Target, a serine hydrolase family protein: MKKVFIIHGWEGYPEGSWRPWLKNELEKREFKASVPAMPDTANPIMEKWVQYLAEIVGNPDKNCYFVGHSLGCITILRYLESLSKVQRIGGAVLVAGFGQDLDYEGYEGELSSFFQTSINWKKIKKHCNKFVAIHSDDDPYVPIKHNTFFKEKLGAESIIMHNMKHFSGDNGILELPIALESLLKIAN

Starting design, a 66-residue minibinder: MTFEEIAEEIKRRANLSDEYEFKAAPIPDKDGVLKIAAMKPDEPARQFVFNTATGELRELPRSRGI

Predicted structure:
Amino acid sequence: MKKVFIIHGWEGYPEGSWRPWLKNELEKREFKASVPAMPDTANPIMEKWVQYLAEIVGNPDKNCYFVGHSLGCITILRYLESLSKVQRIGGAVLVAGFGQDLDYEGYEGELSSFFQTSINWKKIKKHCNKFVAIHSDDDPYVPIKHNTFFKEKLGAESIIMHNMKHFSGDNGILELPIALESLLKIAN
Amino acid sequence: MTFEEIAEEIKRRANLSDEYEFKAAPIPDKDGVLKIAAMKPDEPARQFVFNTATGELRELPRSRGI
Repeated sequence: MKKVFIIHGWEGYPEGSWRPWLKNELEKREFKASVPAMPDTANPIMEKWVQYLAEIVGNPDKNCYFVGHSLGCITILRYLESLSKVQRIGGAVLVAGFGQDLDYEGYEGELSSFFQTSINWKKIKKHCNKFVAIHSDDDPYVPIKHNTFFKEKLGAESIIMHNMKHFSGDNGILELPIALESLLKIAN
Repeated sequence: MTFEEIAEEIKRRANLSDEYEFKAAPIPDKDGVLKIAAMKPDEPARQFVFNTATGELRELPRSRGI
């Protein structure tokens, strides 16, 4: 059975935005989908988020897939970086992700624990070779350059959308068909 | 209940003006439970969970989701 782990971002929660919808659509299609509540979402710490994700996933294999939103994306990547040499996963869809610390107006470095150490992109790619990066050109927090960055660092398929802002509940987004379509392509 | 009736009920209970527009999606494994976004231009959306069988309404925390 194919498994999908859907990882929310900073101050996110499992019931937010499009995550319940995606879970439902995947379950209709014979996936086992999980939306874990990440620890201390108001004060996210990389080591705690990565450790919790590892606990939820258990022993991963090529039937394990991931969908991240925002901070959830780098959480998935740091999790992959932590895997043992022989472990592999099937693919990841990265929605509004960032591969470098942010700098939007009002940001005070609250997410900096995820970027304190350099990211071993080569190691990440040994654990997974199927990535899709999805961004909107009007995201007020995550500049579009992060899509190109994931294409260059991960070989990710690049998808640019319009008028989706940050793909969040504050943006009124309840469904995200492009994330479902991307996951289904990866898992075929 | 029709979706219009649900939207009017939410407006009453959450003190939302008629400027708000509503969208809904079902919640997995919870028959008759809807996830609802209430949207007004230039404002963050407000999110709710509504049980159509019981009439229970819960507002979810606002989140940028970064």

The site is made mostly of target loops. The binder lays its beta sheet and adjoining loops across two of them, around target Y13 to S17 and around target G172 and L174, and over the short helical turn at target G169 to N171. Its C-terminal tail runs past target Y13 and ends among target W10, H69, S70, L71, Y104, Y141 and H166. All structures and binding effects described here are computed predictions, not bench measurements. Each trial mutates the working design, meaning the best one so far, and is compared with it.

Trial 1, R64I, is predicted to be strongly deleterious. In the binder's tail, R64 rests against target Y141 and makes a backbone hydrogen bond to target S168. Isoleucine keeps the tyrosine contact but loses the hydrogen bond. A side chain that branches so close to the backbone may distort the tail, and a new contact between binder I66 and target F98 does not make up for the change.

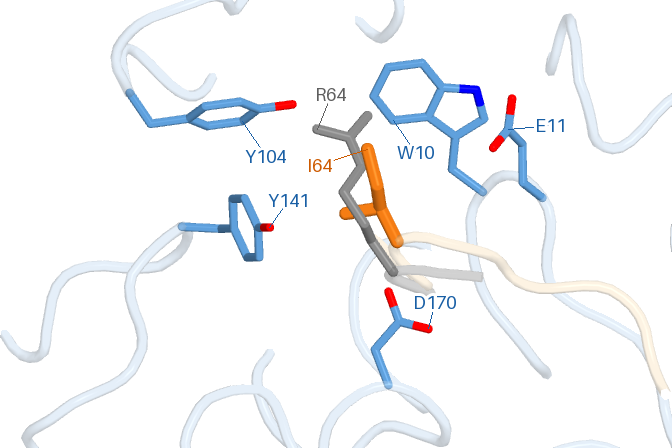
R64I near target W10, Y141 and D170, with the old side chain in gray, the new one in orange and target residues in blue. Throughout, dashed lines are the polar contacts of just the one model drawn; the description keeps to bonds found in a majority of the models.

Trial 2 makes M39F+V49I, and the pair is predicted to be deleterious. M39, on the binder's second strand, lies against target G172, whereas phenylalanine finds no stable partner. On the third strand, V49 only grazes target E15, and isoleucine makes no lasting contact. Binder K23 also loses its hydrogen bond to the target G172 backbone. A rigid ring may fit here less readily than flexible methionine, though the two mutations cannot be separated.

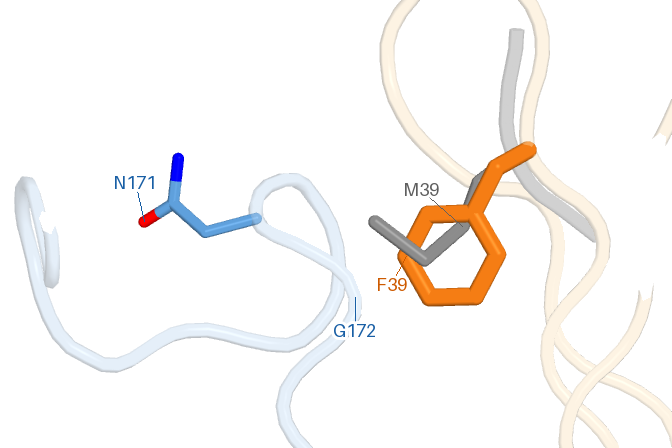
M39F beside target N171 and G172.

In trial 3, I36L+M39Q is predicted to be neutral, so it is not kept. Binder position 36, also on the second strand, skims target L174 with either side chain. Glutamine at 39 turns the methionine's packing into a light touch on target N171 and G172, while binder K35 gains a hydrogen bond to the target S17 backbone and leaves target G16. Either the methionine contact is worth little or the changes offset each other.

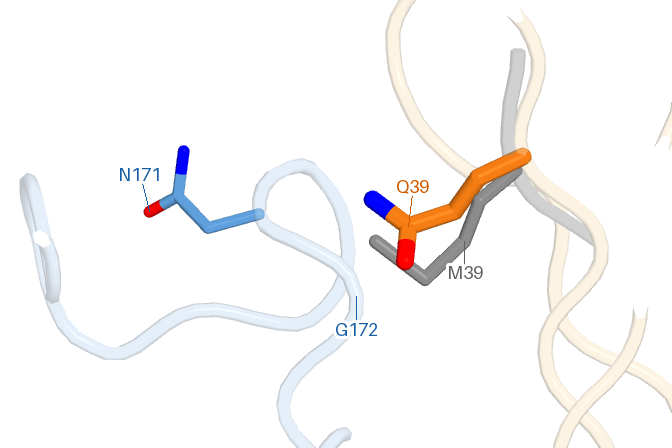
M39Q with target N171 and G172.

A45Q, trial 4, is predicted to be strongly deleterious. A45 sits in a binder loop directly against target D170, and their backbones share a hydrogen bond. With glutamine there, the binder has no reliable placement on the target. My inference is that backbones this close leave room for a methyl group and little more.

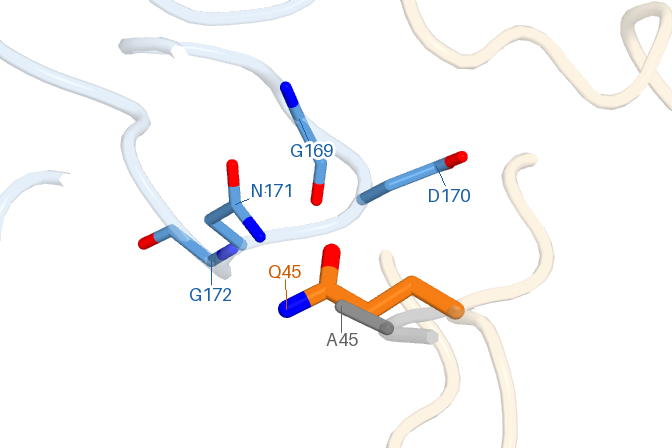
A45Q next to target G169, D170, N171 and G172.

Trial 5 is R64L, which is predicted to be deleterious. Leucine preserves both the contact with target Y141 and the backbone hydrogen bond to target S168, and adds packing on target D170. It does less harm than isoleucine, perhaps because it branches farther from the backbone. The contacts do not explain why it trails arginine, although both replacements remove a positive charge near the acidic target residues E11 and D170.

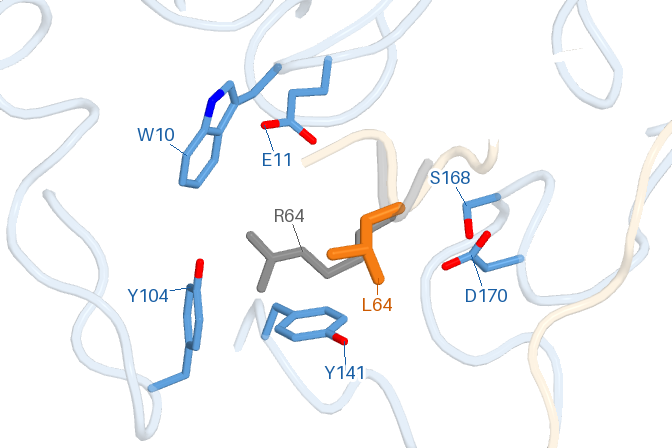
R64L among target E11, Y141, S168 and D170.

In trial 6, G65Q is predicted to be strongly deleterious. The backbone of binder G65 hydrogen bonds to target H69 and H166, and the glutamine variant yields no trustworthy complex. Glycine fits tight spaces and adopts backbone angles that other residues find costly, and the tail may need either property to reach those histidines.

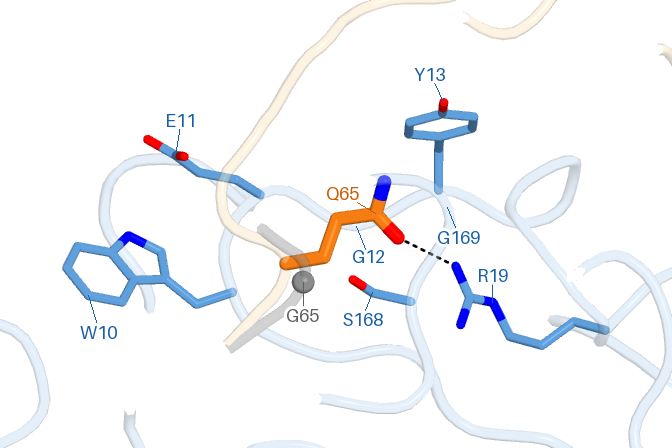
G65Q with target W10, E11, Y13 and S168.

Trial 7 pairs two tail mutations, P61D+I66T, and is predicted to be strongly deleterious. Binder P61 packs against target Y13 and hydrogen bonds to it through the backbone. Binder I66 nestles among target W10, Y104 and Y141, with its backbone bonded to target W10, S70 and L71. The variant cannot be placed with confidence. Both mutations put polar groups where nonpolar ones met aromatic rings, so either could be responsible.

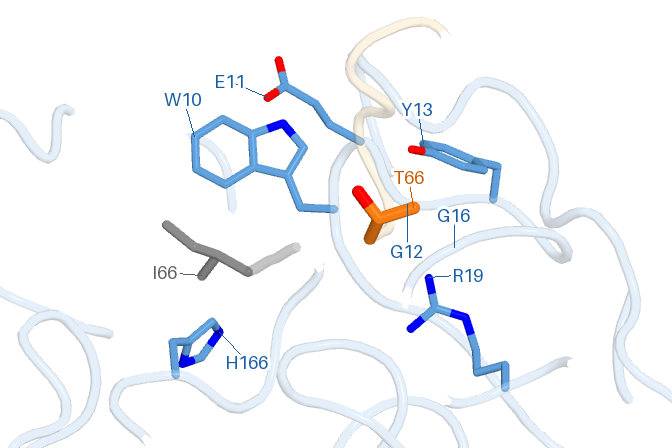
I66T, with the variant overlaid on the earlier design's pose and target W10, Y13 and H166 among the residues drawn.

K23A+A25E, in trial 8, is predicted to be strongly deleterious. Binder K23, on the first strand, hydrogen bonds to the target G172 backbone, while alanine merely brushes target L174. At loop position 25, glutamate keeps the contact with target L174 and reaches target W21 and E175, but that brings two negative charges together. The salt bridge from binder R58 to target E15 also disappears. Repulsion plausibly outweighs the added packing, though removing the lysine may contribute.

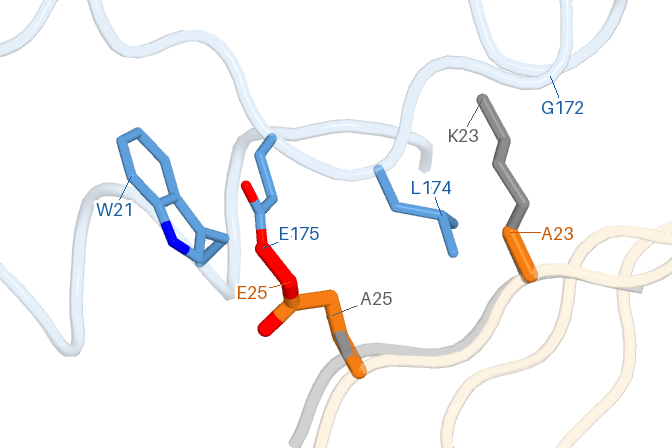
K23A+A25E near target W21, G172, L174 and E175.

Trial 9, A45H+R58K, is predicted to be strongly deleterious. In the working design, A45 sits against target D170 and R58, on the fourth strand, pairs with target E15. The variant has no dependable binding pose. Since lysine keeps the charge and glutamine at 45 was enough to unsettle the complex, the bulky histidine is the likelier cause.

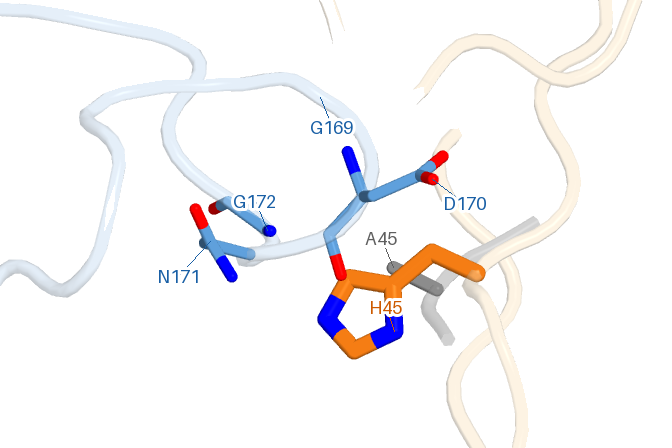
A45H beside target G169 through G172.

For trial 10, M39T+L60N is predicted to be strongly deleterious. The mutations replace the binder's nonpolar contacts from M39 to target G172 and from L60, in the tail, to target Y13 and E15. No convincing complex emerges. Glutamine was tolerated at 39, which points tentatively to the loss of leucine against the tyrosine, but short, branched threonine could carry its own cost.

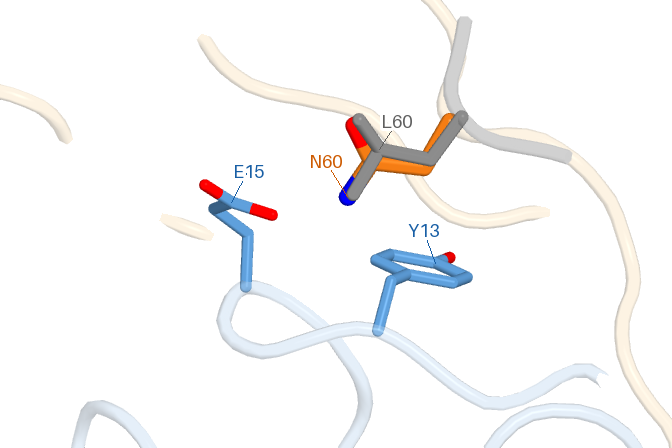
L60N with target Y13 and E15.

Trial 11 makes A25P+Q47E, which is predicted to be beneficial and becomes the working design. Proline keeps alanine's contact with target L174 and extends to target E175 without the charge that glutamate brought to this position. It may also stiffen the loop. On the third strand, E47 retains glutamine's hydrogen bond to the target S17 backbone and its packing on target G169, but gives up the bond to target Y13. Elsewhere, binder D29 no longer sits near the like-charged target E27. The gain belongs to the pair, as neither mutation is tested alone.

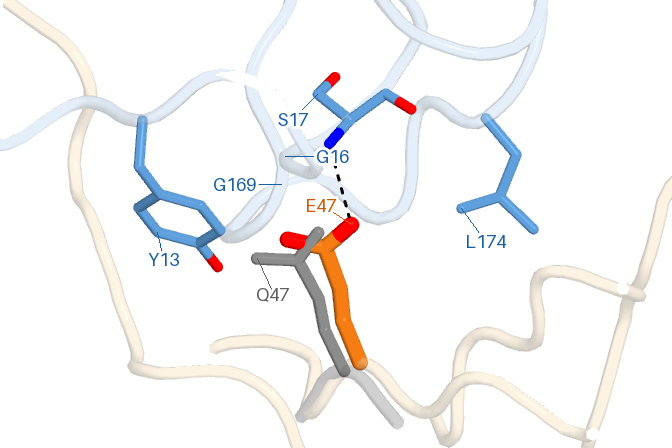
Q47E among target Y13, S17, G169 and L174.

In trial 12, P44N+E47S is predicted to be deleterious. Asparagine at binder loop position 44 contacts target D170, as proline does. Serine at 47 loses the hydrogen bond to target S17 and hardly reaches target G169, and binder A45 stops packing on target D170. Serine may be too small to fill its space, or the loop may loosen without proline.

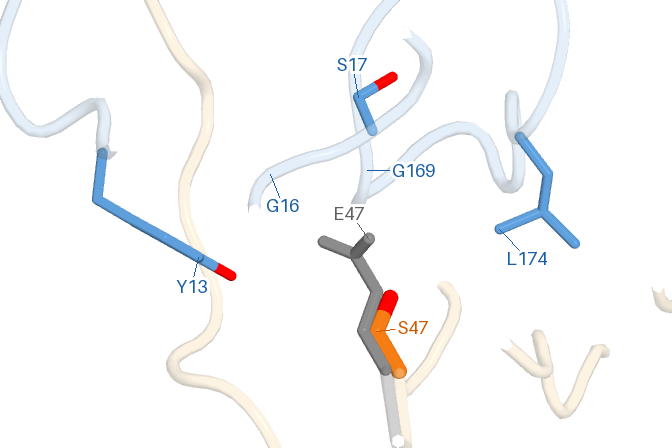
E47S near target S17, G169 and L174.

K35H, trial 13, is predicted to be beneficial and is carried forward. From the binder's second strand, lysine hydrogen bonds to the backbones of target E15 and S17 and touches target L174. Histidine gives up those bonds and packs against target G16, S17 and L174. Binder P25 now reaches target W21 and binder E47 reaches target L174, although the salt bridge from R58 to target E15 is lost. This single mutation suggests that a compact ring seats the sheet better than a long, charged side chain.

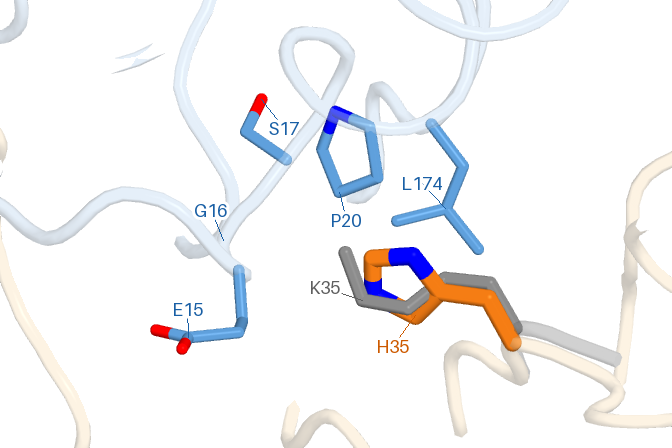
K35H with target E15, G16, S17, P20 and L174.

Trial 14 introduces A24G+I36A. The combination is predicted to be beneficial, and both mutations join the working design. Each position only brushes target L174, before and after, with glycine adding a faint touch on target E175. The contacts do not account for the gain. Smaller residues might let the neighboring binder P25 and H35 settle more comfortably, but that is a guess.

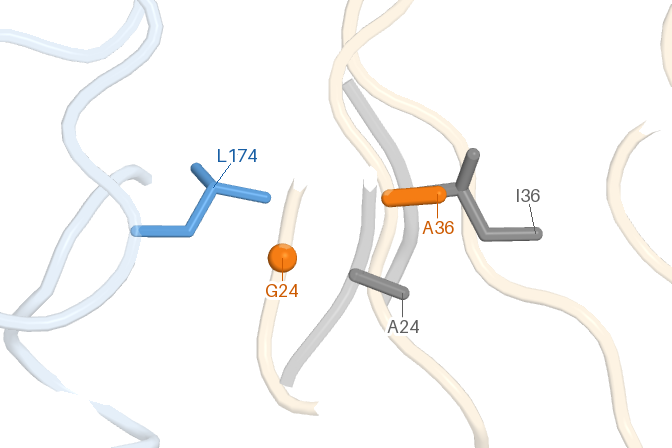
A24G+I36A beside target L174.

In trial 15, H35A+G65R is predicted to be strongly deleterious. Alanine reduces the histidine's packing to a marginal contact with target L174. Arginine at 65 lies against target W10 and E11, but the backbone bonds to target H69 and H166 are gone. Its neighbors shift too: binder R64 leaves target Y141, and binder I66 loses its backbone bond to target W10 while picking up target F98 and L111. Both mutations remove established contacts, so both may contribute.

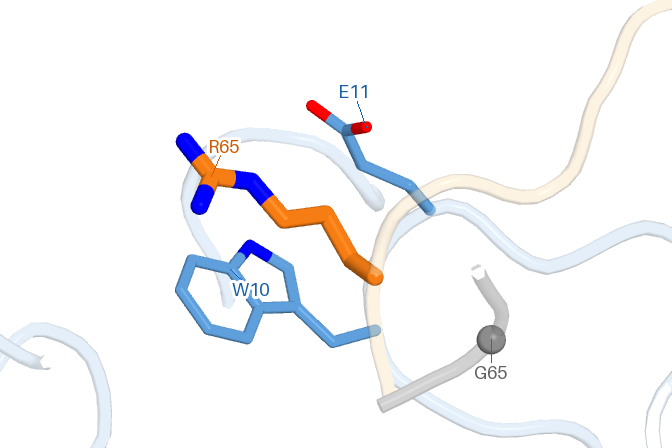
G65R near target W10 and E11, with the old binder overlaid on the new pose.

Trial 16, D29P+I66M, is predicted to be deleterious. Binder D29, in a loop, scarcely meets target N24, and proline has no consistent contact. Methionine at 66 retains isoleucine's backbone bonds and aromatic partners and adds target H166, so nothing there obviously explains the decline. Binder P25 does lose target W21 and E175. Proline at 29 may reshape that loop, or flexible methionine may cost more to hold in the pocket.

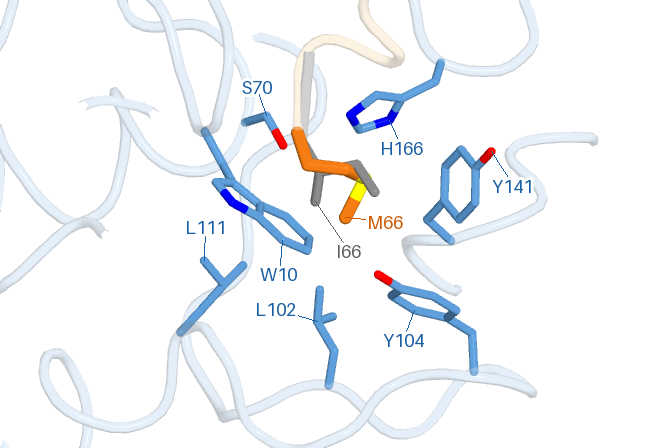
I66M among target W10, S70, Y104, Y141 and H166.

P44H+E47T, in trial 17, is predicted to be neutral and is not adopted. Histidine at 44 maintains the contact with target D170. Threonine at 47 keeps target L174 but loses target G169 and the hydrogen bond to target S17. Meanwhile binder H35 trades its partners for target P20, and binder R58 and L60 regain target E15. The bond from position 47 therefore looks dispensable when other contacts can rearrange.

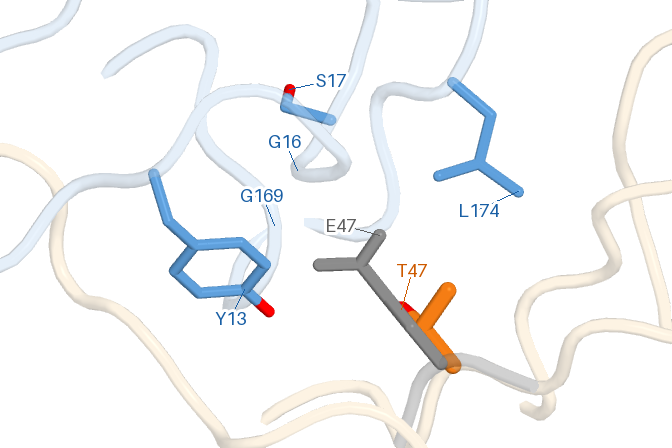
E47T with target S17, G169 and L174.

The best design overall is the one from trial 14. It carries A24G+A25P+K35H+I36A+Q47E, a set predicted to be strongly beneficial relative to the start, and its interface is modelled with confidence.

Final sequence: MTFEEIAEEIKRRANLSDEYEFKGPPIPDKDGVLHAAAMKPDEPAREFVFNTATGELRELPRSRGI

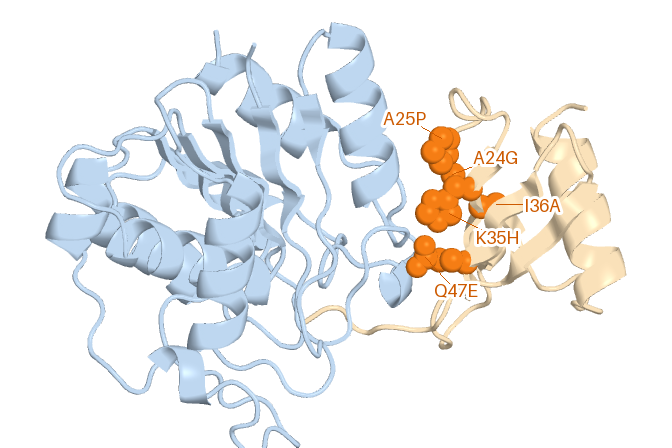
The whole final complex, with the target in pale blue, the binder in pale orange and side chains that differ from the start as orange spheres.

So what does this target want? The predictions favor a tail that binds through its backbone while laying nonpolar groups on the target's aromatic rings. On the binder, that means L60 and P61 against target Y13, glycine at 65 by target H69 and H166, and isoleucine at 66 among target W10, Y104 and Y141. At 64, arginine is preferred to leucine and especially to isoleucine. Outside the tail, alanine at 45 suits the close backbone pairing with target D170. Single mutations support the choices at 45, 64 and 65, while those at 60, 61 and 66 rest on paired ones.

Around target L174, the predictions favor a compact histidine ring at binder position 35, proline at 25 together with glutamate at 47, and small residues at 24 and 36 as a pair. Positions 39, 44 and 47 tolerate some substitutions, though none tried improves on the final choices. The things to avoid are bulk at 45 or 65, polar replacements for the tail's nonpolar residues, and probably a negative charge at 25 facing target E175.